The target was a DUF4926 domain-containing protein: MTFKEFDSVKVKKDYPEYKLKKGSIGAIVECFQKPNEAYLVEFSDSSGEAICTEFFKPYELENVG

The starting nanobody, numbered sequentially rather than by an antibody scheme, was: QVQLQESGGGLVQPGGSLRLSCAASGFTYEPYAMYWVRQAPEKGLEWVSTIYVDDGSTYYKDSVKGRFTVSRDNAKNTLYLQMNSLKPEDAAQYYCATLVVRDDDWYQYRGQGTQVTVSS

All structures here were modelled, so every effect on binding is a prediction rather than a measurement.

Round 1 made Y35G in the binder's CDR1, removing a tyrosine that lay against target L40. Predicted binding was weaker, and the starting design remained the incumbent. The variant could not be placed reliably on the target; presumably glycine left a gap where the ring had covered a hydrophobic surface.

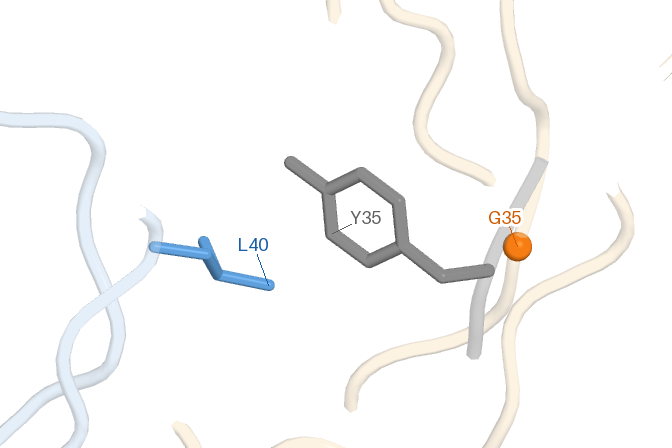
Y35G beside target L40, with the old side chain gray, the new one orange and target residues blue. Throughout, dashed lines are the polar contacts of just the one model drawn; a bond that most other predictions lack is treated as absent in the text.

Round 2 combined Y29F in CDR1 with D105E in CDR3. Y29 had no lasting contact with the target, while D105 formed a salt bridge with target K57. Predicted binding was essentially unchanged, and neither was kept. F29 also stayed out of the interface, and E105 preserved the bridge, suggesting that either acid could reach the lysine.

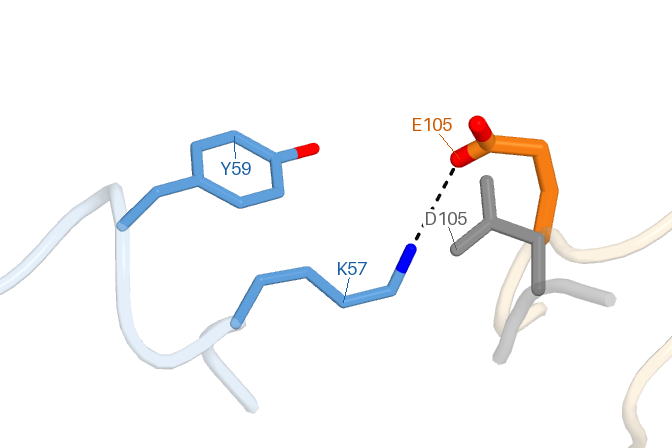
D105E near target K57 and Y59, with the old binder superimposed on the new pose.

In round 3, W106L replaced a CDR3 tryptophan that contacted target F32, K34, P35, A38 and F55 and hydrogen-bonded to the N36 backbone. By the model, the variant was about as likely to bind, and the incumbent stayed. Leucine reached only K34 and P35, while binder Y52 gained a hydrogen bond to the target C31 backbone. The contacts do not readily explain why so much packing was dispensable.

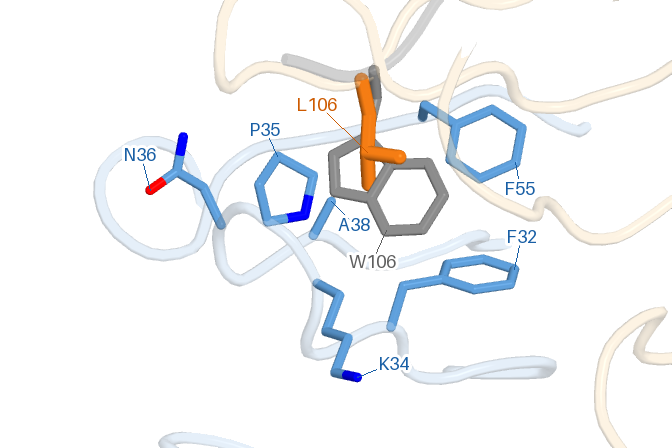
W106L among target F32, K34, P35, N36, A38 and F55.

Round 4 tried D104S, at a CDR3 residue whose backbone hydrogen-bonded to target N36. There was no clear predicted gain or loss, so D104 was retained. Serine made the same bond, probably because a main-chain interaction asks little of the side chain.

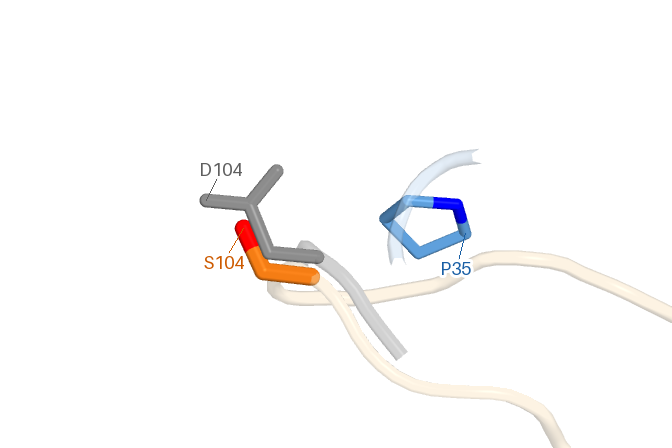
D104S next to target P35.

Round 5 introduced Y52R in CDR2, where the tyrosine hydrogen-bonded to target E30 and rested against E30 and F32. This was a better predicted binder and became the incumbent. R52 formed a salt bridge with E30, binder A33 met target F32, and binder W106 added a hydrogen bond to target N36. A positive charge probably suited the glutamate better than a neutral hydroxyl had.

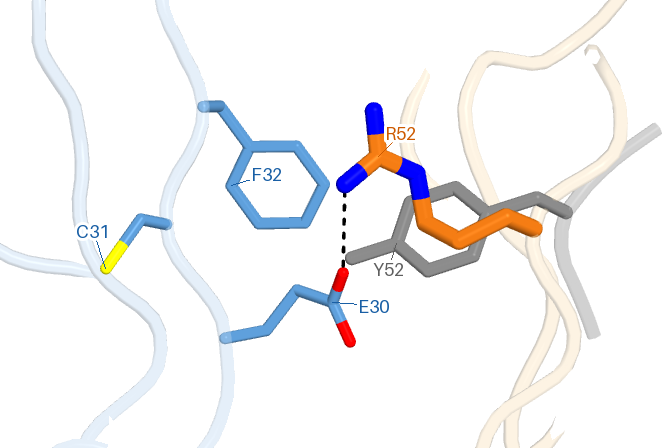
Y52R with target E30, C31 and F32.

Round 6 paired Y35H with Q108G in CDR3. In the incumbent, Y35 touched target L40 and F55, and Q108 also touched F55. The result was a predicted loss, and both were dropped. No dependable binding geometry emerged. Both substitutions may have uncovered the hydrophobic surface around F55, but their effects could not be separated.

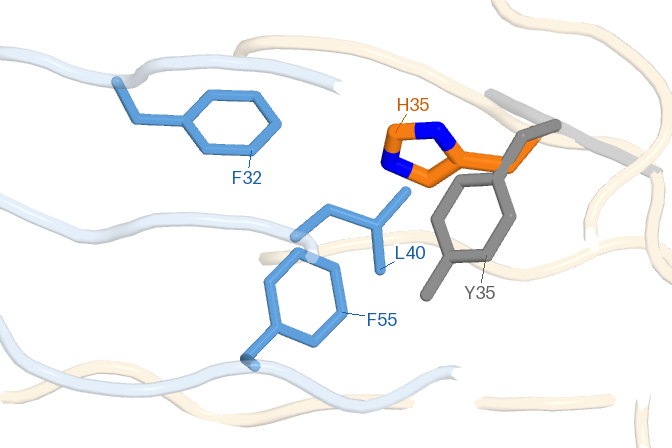
Y35H facing target F32, L40 and F55.

Round 7 made Y59H, changing a CDR2 tyrosine that only grazed target E5 and E30. Predicted binding was much stronger, and H59 joined R52 in the incumbent. Histidine sat against E30 and hydrogen-bonded to it. Binder T50 regained its own hydrogen bond to E30, and target F32 gained contact with binder R52 while losing binder Y32. The smaller ring likely placed a donor where the carboxylate could use it.

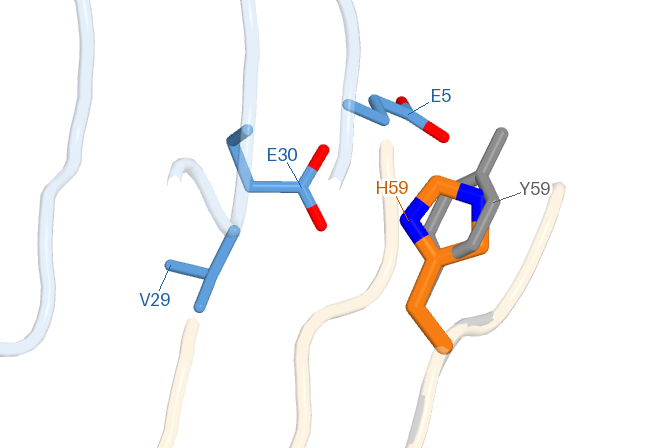
Y59H near target E5, V29 and E30.

In round 8, W106Y replaced the tryptophan lying against target F32, K34, P35 and A38 and hydrogen-bonding to N36. The predicted stability of the complex hardly moved, and the substitution was set aside. Tyrosine covered the same residues plus F55, and hydrogen-bonded to the K34 and N36 backbones. Apparently either aromatic served this target loop about equally well.

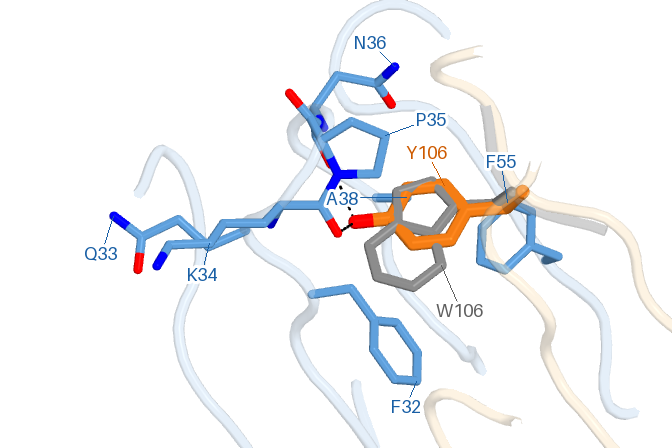
W106Y with target F32, Q33, K34, P35, N36, A38 and F55.

Round 9 combined Y35M with L99F in CDR3. Y35 had contacted target L40 and F55, and L99 target F32 and F55. The pair was predicted to destabilize the complex greatly and was discarded. M35 kept only L40, and F99 reached F32, L40 and F55, but binder framework residues V37 and W47 lost their packing against target T53. Redistributing bulk in this hydrophobic patch may have shifted the framework, though neither substitution was tested alone.

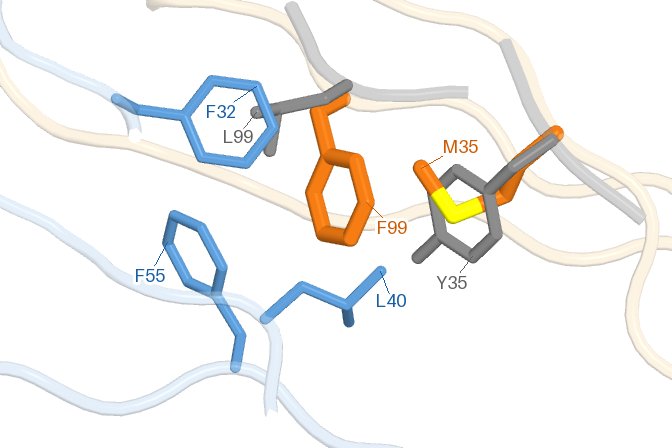
L99F and Y35M against target F32, L40 and F55.

Round 10 tested R52G, removing an arginine that bridged to target E30, hydrogen-bonded to the C31 backbone and leaned on F32. The variant was less likely to bind, by the model, so R52 stayed. Glycine made no persistent target contact, supporting the idea that the arginine's own interactions mattered, beyond simply removing the original tyrosine.

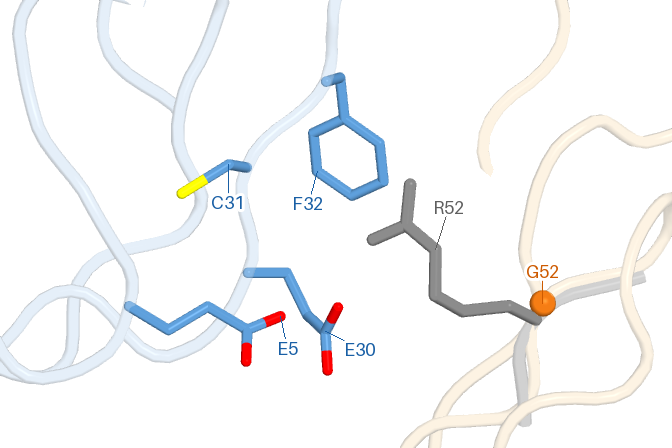
R52G with target E5, E30, C31 and F32.

Round 11 put the reversion H59Y together with W106L. H59 had hydrogen-bonded to target E30, and W106 had lain along the target's F32 to A38 stretch. A large predicted loss followed, leaving the incumbent in place. Y59 touched E30 without a hydrogen bond, and binder T50 lost its bond there too. L106 contacted only target P35 and F55, while binder Y32 picked up target F32 and K34. Since W106L had been neutral in an earlier background, losing histidine was the likelier cause.

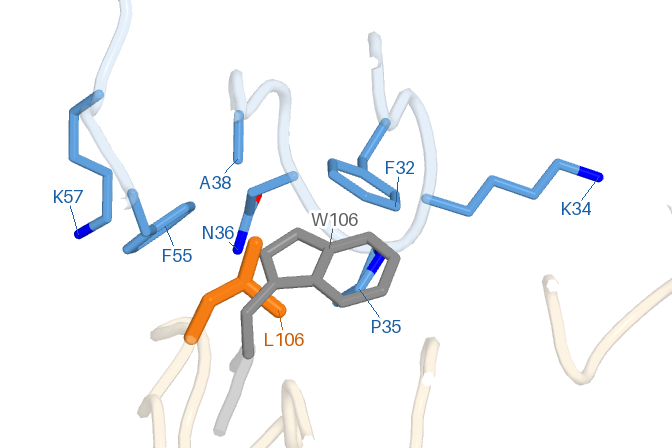
W106L amid target F32, K34, P35, N36, A38, F55 and K57.

Round 12 made H59F alone, again replacing the histidine bonded to target E30. It gave a far poorer predicted binder and was not kept. Phenylalanine merely brushed E30. With tyrosine also disfavored, the position seemed to need a compact, well-placed hydrogen-bond donor rather than just a ring.

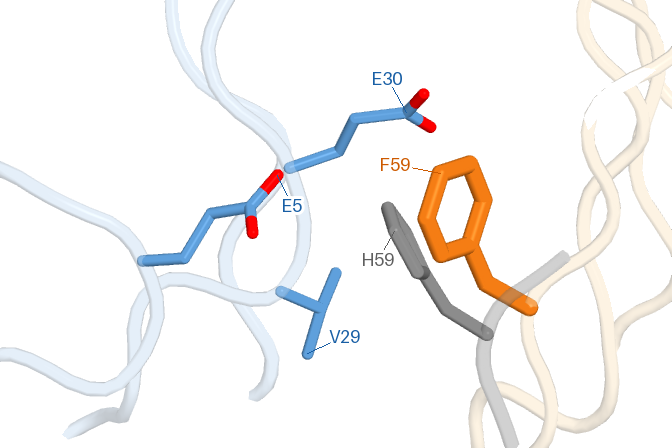
H59F beside target E5, V29 and E30.

Round 13 combined Y32S in CDR1 with W106Y. Binder Y32 had only skimmed target K34, while W106 contacted target F32, K34, P35, N36 and A38. The pair was predicted to stabilize the complex, and both entered the incumbent. S32 settled against target F32, and Y106 repeated its round 8 contacts. Because W106Y alone had been neutral in the same background, the gain probably came from serine, alone or together with Y106. A small side chain may have fitted more easily beside the target's phenylalanine.

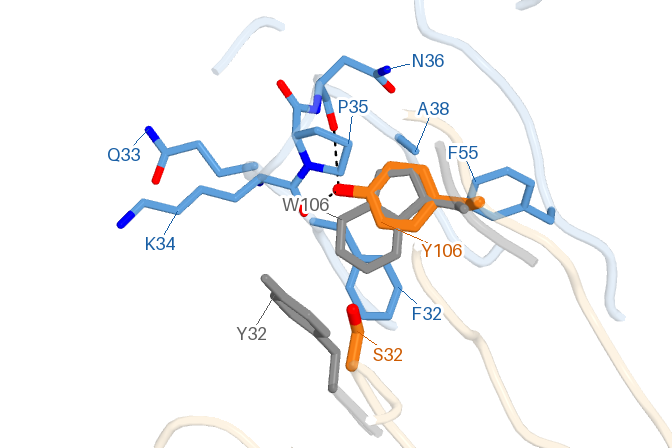
W106Y and Y32S with target F32, Q33, K34, P35, N36, A38 and F55.

Round 14 tried R52N with Y106H. R52 had engaged target E30, C31 and F32, and Y106 target F32, the K34 to N36 loop, A38 and F55. Predicted binding was far weaker, and the incumbent stood. N52 made only glancing contacts, and H106 kept the backbone hydrogen bonds but packed against just P35, A38 and F55. Binder T50 lost its hydrogen bond to E30, H59 its packing there, and S32 its contact with target F32. Loss of the salt bridge likely contributed, as in round 10, though the smaller ring at 106 may have too.

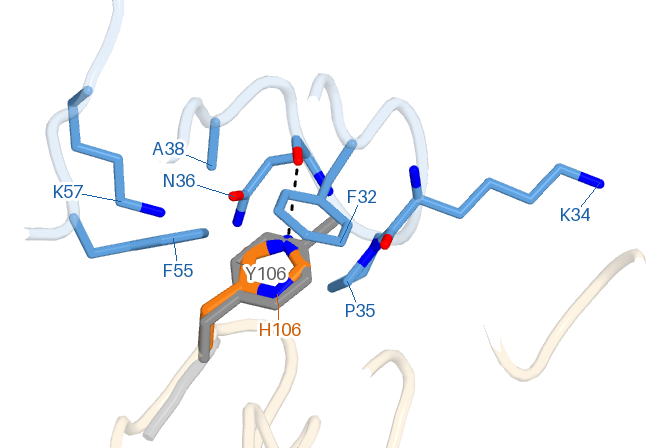
Y106H among target F32, K34, P35, N36, A38, F55 and K57.

In round 15, Y35F and Y106M changed the tyrosine on target L40 and the one spanning the target loop around P35. The variant was a poorer predicted binder and was dropped. F35 touched L40 and F55, but M106 reached only A38, and binder D105 lost its bridge to target K57. A loosened CDR3 was a plausible cause, although leucine had been tolerated at 106 and the missing hydroxyl at 35 could also have mattered.

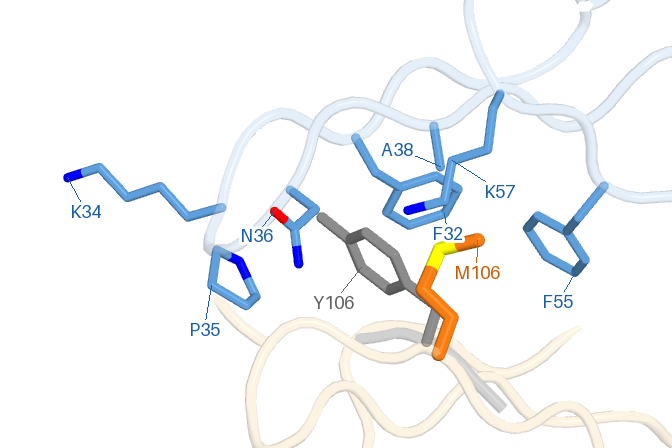
Y106M with target F32, K34, P35, N36, A38, F55 and K57.

Round 16 made V101L and D105S in CDR3, where V101 touched target P35 and D105 paired with target K57. This brought a predicted loss, and neither was adopted. L101 reached target F32 as well as P35, but S105 had no stable partner. The backbone bond to target N36 passed from binder D104 to D103, and Y106 lost its contact with F32 and its bond to K34. The missing charge was a likely contributor, though leucine may also have displaced the loop.

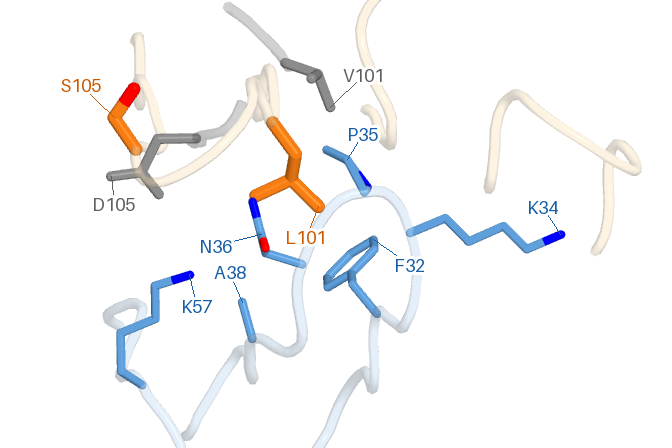
V101L and D105S near target F32, K34, P35, N36, A38 and K57.

Round 17 tested D105W alone, replacing the same partner of target K57. Predicted binding weakened, so D105 stayed. Tryptophan made only marginal contact with target P35 and K57, and target E54 lost its hydrogen bond from binder Q108 and its salt bridge with R110. Taken with the glutamate and serine variants, this suggested that position 105 needed a negative charge.

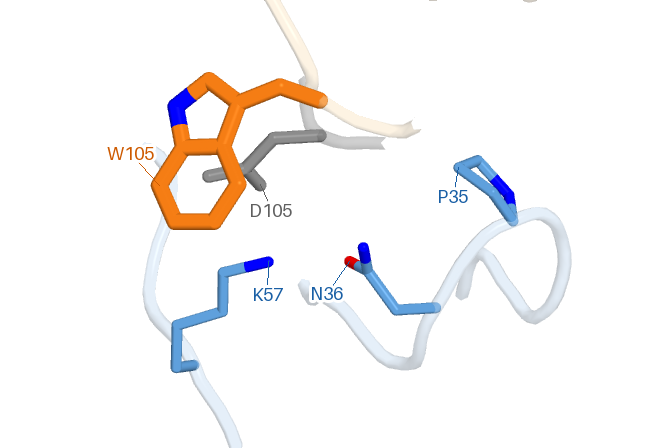
D105W beside target P35, N36 and K57.

The best design overall came from round 13 and carried Y32S, Y52R, Y59H and W106Y. It was a far better predicted binder than the starting nanobody, with a confidently modelled interface. Its sequence was: QVQLQESGGGLVQPGGSLRLSCAASGFTYEPSAMYWVRQAPEKGLEWVSTIRVDDGSTHYKDSVKGRFTVSRDNAKNTLYLQMNSLKPEDAAQYYCATLVVRDDDYYQYRGQGTQVTVSS

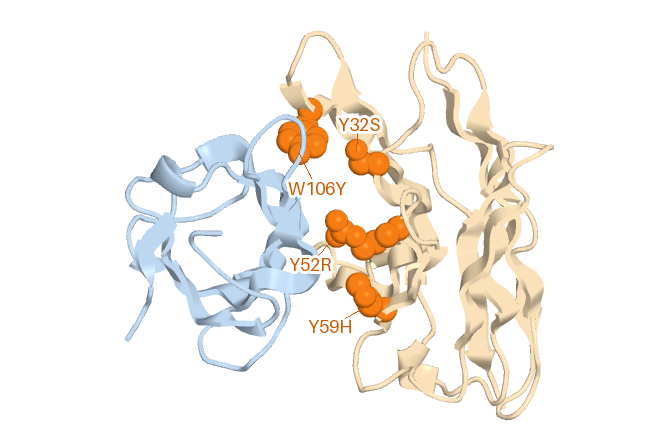
The final complex, with the target pale blue, the binder pale orange and the side chains changed from the start as orange spheres.

The predictions favored, above all, polar partners for target E30: a positive arginine at binder position 52 and a hydrogen-bonding histidine at 59, supported by T50. Over the hydrophobic patch of target F32, L40 and F55, they favored keeping Y35 and L99, with a small serine at 32 alongside Y106. Target K57 called for an acid at 105. Position 104 tolerated serine, and 106 accepted tryptophan, tyrosine or, in the starting background, leucine. The binder framework, never varied, also carried the interface, with V37 and G44 to W47 along target A50 and T53, and K43, K61 and R110 bridging to target E49, E42 and E54. The changes to avoid, by the model, were glycine at 35, loss of the charge at 52 or 105, phenylalanine or tyrosine at 59, and M35 combined with F99.